Mutating an antibody Fv against an Omnitrophota RNA-binding protein

The surface this antibody covers is largely helical, with aromatic and aliphatic side chains lying beside several basic ones. It belongs to an RNA-binding protein from an unclassified Candidatus Omnitrophota bacterium, and the sequence may represent just one domain. All structures and binding outcomes here are predicted, and none is measured.

Target: MKIVFMDNIKDVVNQVIEKISIKQPFDQGKIERIWRNVLNEQELKHTSIDGISEGNLSVIVDSPAWLYQMKIKKNRILERMTDELPDIKSIVFRIGKIK

Starting Fv: VH: EVQLQQSGPGLVKPSQTLSLTCAISGDSISSTLAIWNWIRQSPSRGLEWLGRTFTPSNLGNDYAVSVKSRITINPDTSKNQFSLQLNSVTPEDTAVYYCARLDLLTTGGNYGFGIAVWGQGTMVTVSS VL: QAVVTQPASVSGSPGQSITISCTGTSSDIRYDDISSWYQQHPGKAPKLIIYEGSNRASGISYRFSGSKSGNTASLTISGLQAEDEANYYCSSLDEEISFGGGTKVTVL

Folding the sequences together gives this model.
């Protein structure tokens, strides 16, 4: 009996933890300030922070050439970001409009 | 379809400058979808990336550390070409040289980069 | 040292599957390494087979598949055919493009 027991309480607790983690103060202002300190003027002009979820920093880039540039610099950028924001685990780039 | 046609001398004396040209057909060197590269291959060292240029671009060029003191890559938009100059060559620079286009590729919504178009290759021998 | 390492040779009989491994020398798994695979027949330029670990390039047979786990990428050729006999190179795309030493595939 009970071999397909779903632990709904476990699932609810995990969902609450994820929501709390999302609501934890990823200070958008602090992240953007550090982003501005890590990048040069041209990189800033062609990128925009889209958001952060579960330590994954989402960044919009406005062209394929800038996507390539940011992708090849990702490891250095992430290393410098994590110096001040140790909870950032990764950066994901996608093409879109810069706000 | 994009094609790359290489030209340049196949024999260069030590201490001289190696110069190769890559002519582009089927696309513009100013394509925002492409990054233009030089790669060489020798039997003893295999495939070796040398450098790239971004066009149209204020991004400049990137060069492999192993050659960056001797290499120049120049785009020429009026001729739809890009060139390689490698100064002060030695016999260790003997290789087949390729120009190549790095492309942004998509499959089912996934992004990626790969070198999808290669020139025919130019055998360059550095010998006195 | 090279960024990526691959075996010098792999062989198989027609109709069999073979796998070529490619292992990165970078130890930091937080960073994505781009893994591409190239086929090269003698006297010809390399040909892109796989990009981003598992995406087949345009016109590439479904017999070629790629996968990635940790710092290791794999190229599998199923239904091995005589024309698959070639050298195969893996590549990573960081600040420089790095290539493995090549794997010669022999079809027995």
């Amino acid at each position: 009996m009970k071999i397909v027991f779903m632990d709904n309480i476990k699932d609810v607790v995990n969902q609450v933890i994820e929501k709390i983690s999302i609501k934890q103060p990823f200070d958008q202002g602090k992240i953007e300030r550090i982003w501005r300190n890590v990048l040069n003027e041209q990189e800033l002009k062609h990128t925009s922070i889209d958001g952060i979820s579960e330590g994954n920093l989402s960044v919009i880039v406005d062209s394929p050439a800038w996507l390539y540039q940011m992708k090849i610099k990702k490891n250095r950028i992430l290393e410098r970001m994590t110096d001040e924001l140790p909870d950032i685990k990764s950066i994901v780039f996608r093409i879109g409009k810069i706000k | 379809e994009v094609q790359l046609q290489q030209s340049g001398p196949g024999l260069v004396k030590p201490s001289q400058t190696l110069s190769l040209t890559c002519a582009i057909s089927g696309d513009s060197i100013s394509s925002t979808l492409a990054i233009w590269n030089w790669i060489r291959q020798s039997p003893s060292r295999g495939l070796e990336w040398l450098g790239r240029t971004f066009t149209p671009s204020n991004l400049g060029n990137d060069y492999a550390v192993s050659v960056k003191s001797r290499i120049t890559i120049n785009p020429d938009t009026s001729k739809n070409q890009f060139s390689l100059q490698l100064n002060s060559v030695t016999p260790e620079d003997t290789a087949v040289y390729y120009c190549a286009r790095l492309d942004l590729l998509t499959t089912g919504g996934n992004y990626g980069f790969g070198i999808a178009v290669w020139g025919q290759g130019t055998m360059v021998t550095v010998s006195s | 040292q090279a960024v990526v390492t691959q075996p010098a040779s792999v062989s198989g009989s027609p109709g069999q599957s073979i796998t070529i491994s490619c292992t990165g020398t970078s130890s930091d798994i937080r960073y994505d390494d781009i893994s591409s695979w190239y086929q090269q027949h003698p006297g010809k330029a390399p040909k892109l087979i796989i990009y981003e670990g598992s995406n087949r390039a345009s016109g590439i047979s479904y017999r070629f598949s790629g996968s990635k786990s940790g710092n290791t990428a794999s190229l599998t050729i199923s239904g091995l055919q005589a024309e698959d006999e070639a050298n195969y190179y893996c590549s990573s795309l960081d600040e420089e493009i790095s290539f493995g030493g090549g794997t010669k595939v022999t079809v027995l």

HC and LC mark the antibody's heavy and light chains, and numbering is sequential along each chain. At the outset, the HC loops cover the target from Pro64 to Lys71, while the LC loops extend the footprint to Leu78.

1. LC Ile34Phe, in CDR-L1, ranks about level with the starting design. The isoleucine makes no lasting contact, whereas the ring reaches target Lys71 and Ile72. The added packing brings no evident benefit, so the start remains the running best.

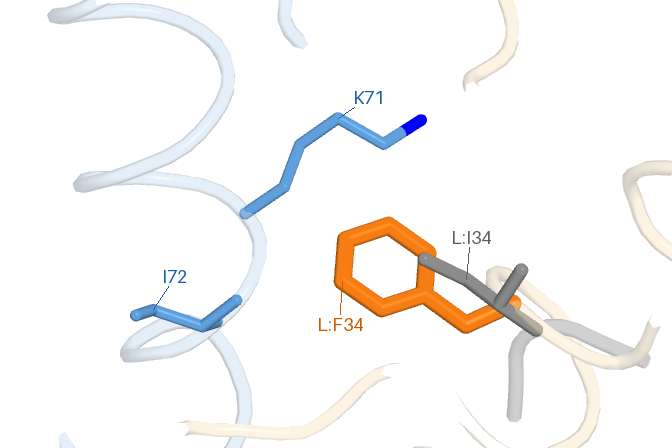
LC Ile34Phe beside target Lys71 and Ile72, with the old side chain gray, the new one orange and target residues blue. Here and below, any dashes link polar atoms that lie close in one sampled model; only those that persist from model to model count as bonds in the text.

2. HC Asn58His with LC Arg30Lys leaves the ranking essentially unchanged. In CDR-H2, the histidine gives up a hydrogen bond to target Gln42, and in CDR-L1 the lysine loses the arginine's glancing contacts with target Leu78, Thr82 and Lys89. HC Tyr111 gains a hydrogen bond to the target's Ile95 backbone, perhaps compensating. Neither mutation is kept.

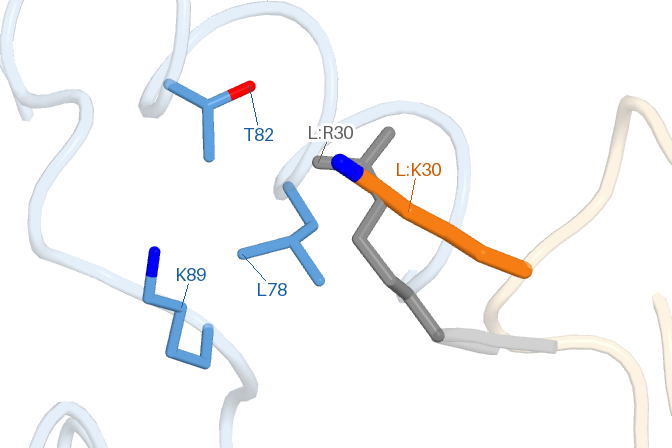
LC Arg30Lys with target Leu78, Thr82 and Lys89.

3. HC Arg52Val with LC Ile34Leu is predicted to bind better. The CDR-H2 arginine packs against and hydrogen-bonds to target Tyr68; valine only grazes it, and the leucine has no settled contact yet. Elsewhere, LC Asp33 engages target Lys74 and Asn75, and LC Arg30 bonds to the target's Lys89 backbone. Removing a bulky cation may let the Fv sit better on this basic surface, although the two effects cannot be separated. The pair becomes the running best.

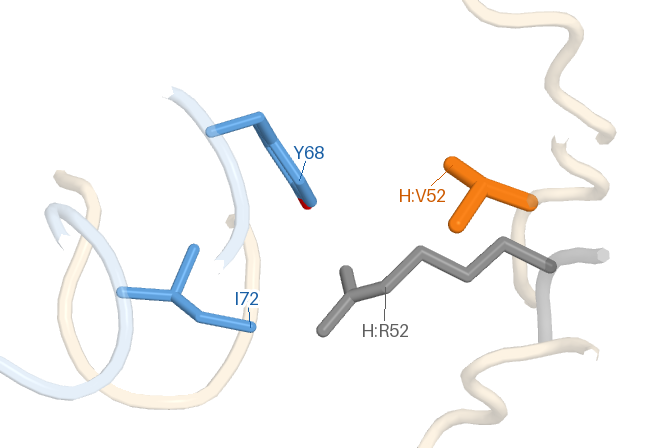
HC Arg52Val with target Tyr68 and Ile72.

4. HC Tyr111Asn with LC Asp32Tyr ranks much like the running best and is set aside. The CDR-H3 tyrosine's packing on target Leu67 and Ile95 disappears, as does the CDR-L1 aspartate's salt bridge to target Lys74. The contacts do not explain why these losses cost so little.

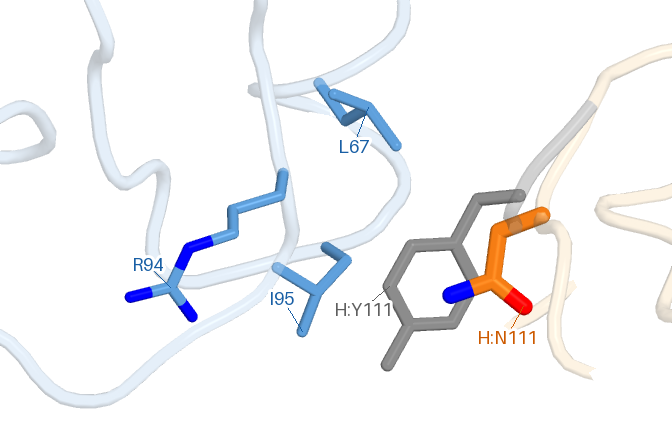
HC Tyr111Asn with target Leu67, Arg94 and Ile95.

5. HC Leu104Asp with HC Tyr111Ala, both in CDR-H3, ranks lower. The aspartate still touches target Pro64 but loses Leu67. The alanine retains target Leu67 and pairs backbone to backbone with Phe93, but no longer packs on Ile95. A carboxylate against a nonpolar patch is a plausible culprit, though either mutation could contribute.

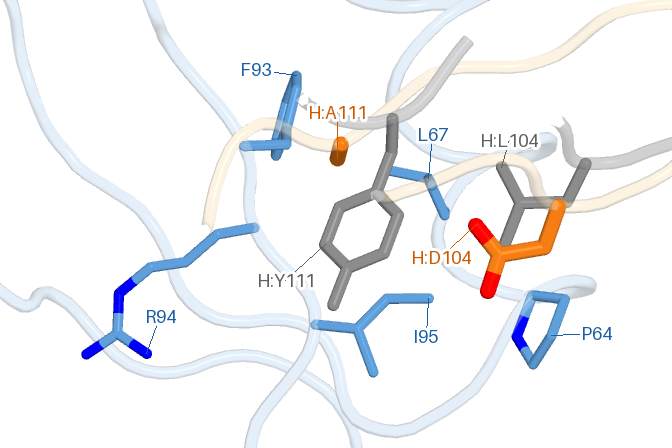
HC Leu104Asp and Tyr111Ala with target Pro64, Leu67, Phe93 and Ile95.

6. HC Leu104Arg alone is predicted to bind far worse. The leucine rests on target Pro64 and Leu67, but with arginine the complex cannot be modelled reliably, so there are no new contacts to interpret. Taken with the aspartate result, this suggests that the patch suits a hydrophobic side chain better than a charge of either sign.

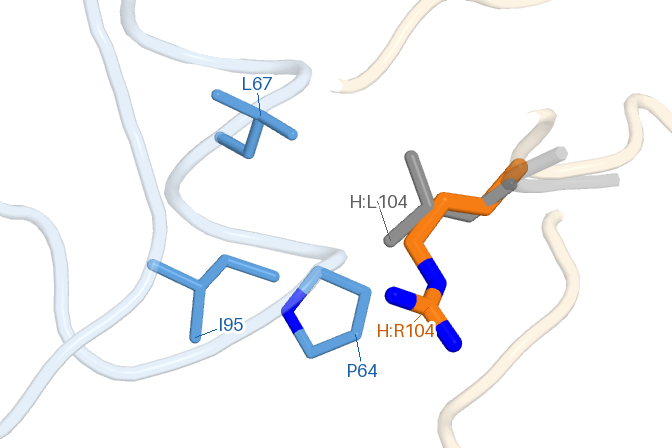
HC Leu104Arg with target Pro64, Leu67 and Ile95.

7. LC Asp33Ala makes little difference to the ranking. This CDR-L1 mutation removes a salt bridge to target Lys74 and a hydrogen bond to Asn75, which the alanine merely brushes. Such polar pairs often gain little over contact with water, and the neighbouring LC Asp32 may cover the lysine. The running best keeps its aspartate.

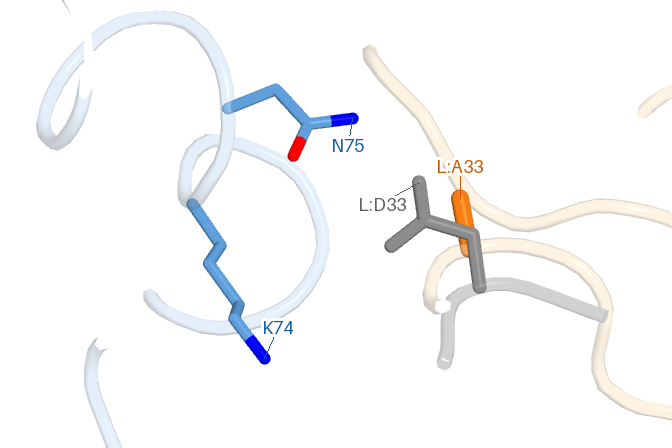
LC Asp33Ala with target Lys74 and Asn75.

8. HC Leu33Phe, in CDR-H1, ranks higher. In the running best the leucine hardly reaches target Pro64, while phenylalanine packs on both Pro64 and Ala65. A broad ring probably covers these small nonpolar residues more fully. This gain belongs to a single mutation, which is carried forward.

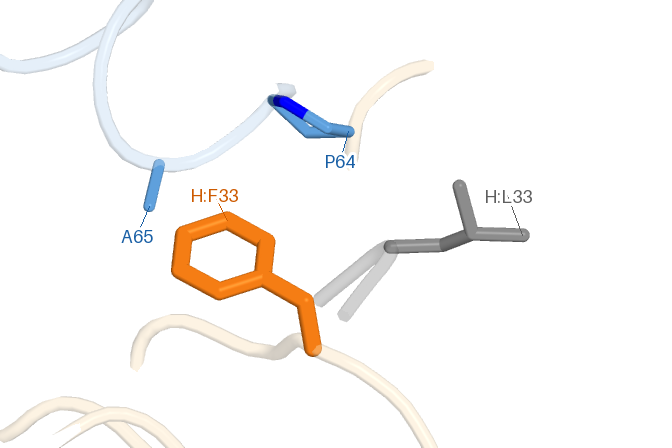
HC Leu33Phe with target Pro64 and Ala65.

9. HC Phe54Tyr with LC Leu93Val is predicted to bind better. The CDR-H2 ring stays on target Tyr68 and adds a hydrogen bond to Gln69. In CDR-L3, the shorter valine releases target Tyr68 but holds Ile72. LC Tyr31 also gains contacts with target Lys74 and Leu78. The new hydroxyl is an attractive explanation, but it is not tested alone. Both mutations join the running best.

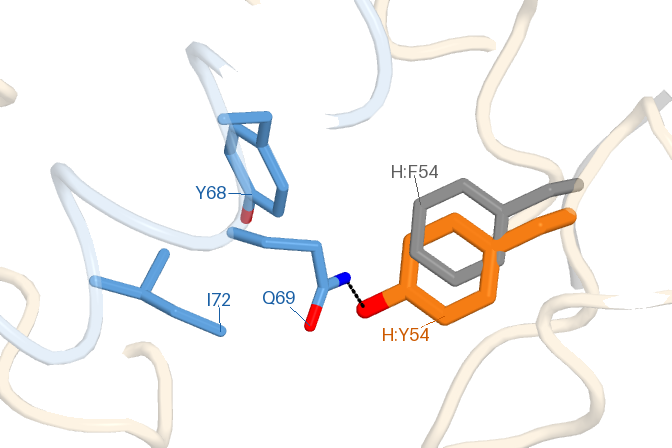
HC Phe54Tyr with target Tyr68, Gln69 and Ile72.

10. With HC Tyr54Trp and LC Leu34Glu, the design ranks lower. Tryptophan spreads over target Ala65, Tyr68 and Gln69 but loses the hydrogen bond. The LC leucine, by now packed against target Tyr68, Lys71 and Ile72, gives way to a glutamate that forms a salt bridge with Lys74. That ion pair apparently cannot repay the combined losses.

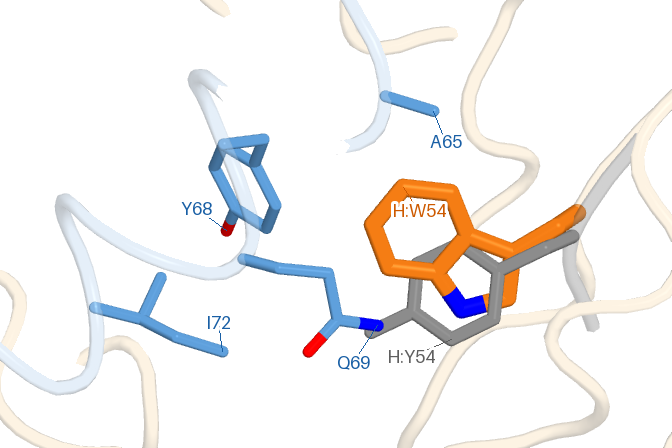
HC Tyr54Trp with target Ala65, Tyr68, Gln69 and Ile72.

11. HC Phe33Leu with HC Tyr54Phe is predicted to bind much worse. Both positions revert to their starting residues, giving up the packing on target Ala65 and the tyrosine's hydrogen bond to Gln69. HC Asp62 bonds to that glutamine instead, without rescuing the mutant. This supports the two HC gains as a pair and shows that LC Val93 cannot sustain the improvement without them.

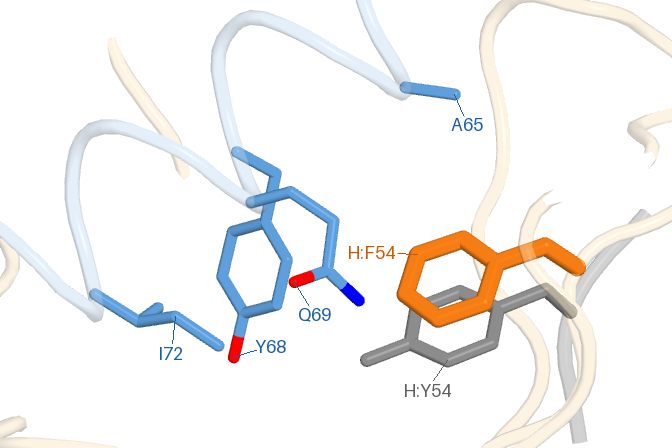
HC Tyr54Phe with target Ala65, Tyr68, Gln69 and Ile72.

12. HC Tyr111Glu with LC Asp94Gly ranks far lower. Glutamate loses the tyrosine's hydrogen bond to the target's Ile95 backbone and finds no partner. In CDR-L3, glycine abandons target Asn75 and only skims Ile72. Since asparagine was tolerated at HC 111 in an earlier mutant, the new charge or a more flexible CDR-L3 may matter more than the missing ring.

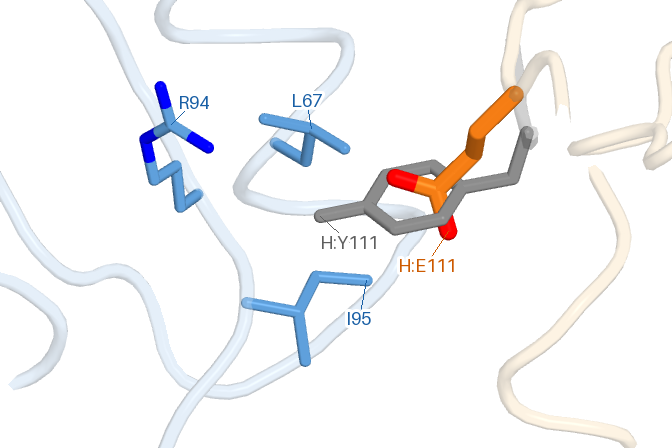
HC Tyr111Glu with target Leu67, Arg94 and Ile95.

13. HC Leu102Asn with LC Tyr31Lys neither rises nor falls appreciably in rank. The CDR-H3 asparagine keeps only a faint touch on target Tyr68, where leucine packs. The LC tyrosine makes a backbone hydrogen bond to target Lys74 and lies on Leu78 and Ser90; lysine keeps Leu78 and bonds to Asn75 instead. Its long chain and polar tip may be an adequate substitute, but the running best stands.

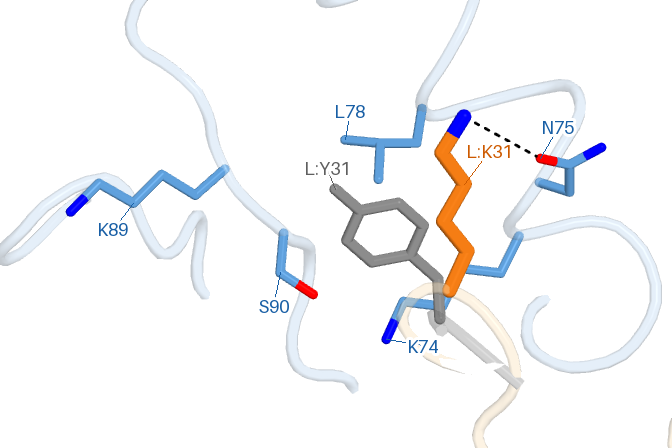
LC Tyr31Lys with target Lys74, Asn75, Leu78 and Ser90.

14. LC Tyr31Phe is predicted to bind worse. Only a hydroxyl is removed, yet the residue loses its hold on target Lys74, Leu78 and Ser90, and HC Phe113 slips off target Pro64. Given the tolerance for lysine, a polar tip may help seat this loop, though the contacts do not show how.

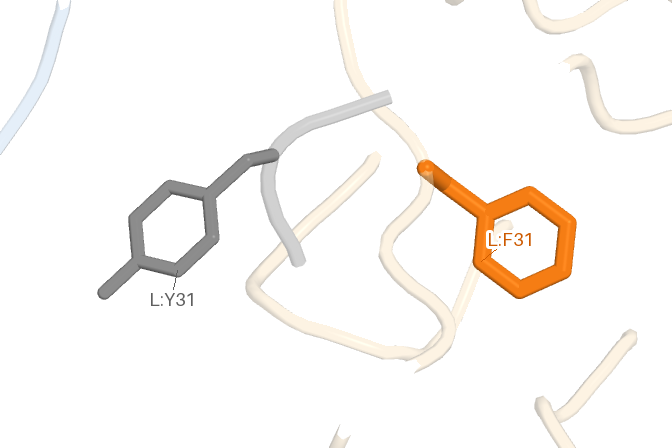
LC Tyr31Phe, with the old binder laid onto the new pose and no target residue near enough to draw.

15. HC Leu102Gly with LC Leu34Asp ranks much lower. Both leucines pack on target Tyr68, with the LC one also covering Lys71 and Ile72, and neither replacement makes a stable contact. The Fv shifts, and LC Tyr31 loses its partners. Stripping two nonpolar neighbours from Tyr68 at once probably undermines the centre of the interface.

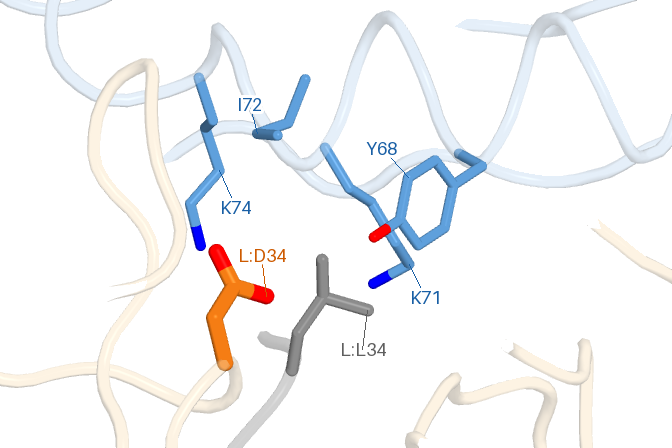
LC Leu34Asp with target Tyr68, Lys71, Ile72 and Lys74.

The best design overall is mutant 9, which carries HC Leu33Phe, Arg52Val and Phe54Tyr with LC Ile34Leu and Leu93Val. It ranks far above the start, and its interface is predicted with confidence.

Final Fv: VH: EVQLQQSGPGLVKPSQTLSLTCAISGDSISSTFAIWNWIRQSPSRGLEWLGVTYTPSNLGNDYAVSVKSRITINPDTSKNQFSLQLNSVTPEDTAVYYCARLDLLTTGGNYGFGIAVWGQGTMVTVSS VL: QAVVTQPASVSGSPGQSITISCTGTSSDIRYDDLSSWYQQHPGKAPKLIIYEGSNRASGISYRFSGSKSGNTASLTISGLQAEDEANYYCSSVDEEISFGGGTKVTVL

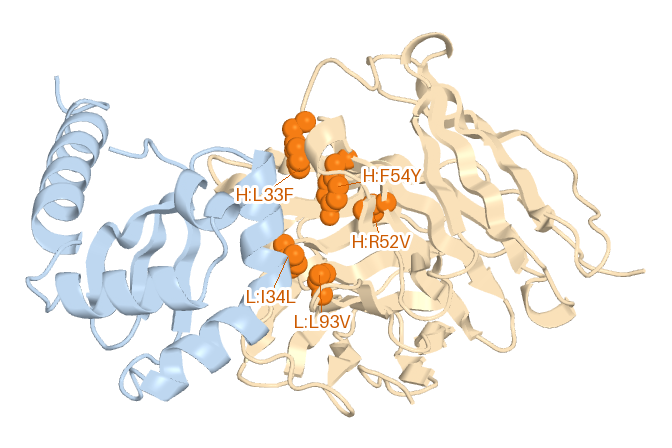
The final complex, with the target pale blue, the binder pale orange and side chains that differ from the start as orange spheres.

The predictions favor a mainly hydrophobic grip on the target's helical face. Target Pro64 and Ala65 suit an aromatic ring at HC 33, with leucine at HC 104 beside the proline. Target Tyr68 is enclosed by HC Ile35, Tyr54, Leu102 and Phe113 and by LC Leu34, which shares target Ile72 with LC Val93. The best-ranked designs have a small nonpolar residue at HC 52, a tyrosine at HC 54 that bonds to target Gln69, and a polar-tipped residue at LC 31 beside target Leu78.

Around this core, LC Glu52, Asp33 and Glu95 pair with target Lys71, Lys74 and Arg76 respectively, although the Asp33 bridge appears dispensable and the other two are untested. The predictions argue against a charge at HC 104 and phenylalanine at LC 31. On the weaker evidence of double mutants, they also disfavor acids at LC 34 or HC 111 and glycine at HC 102 or LC 94.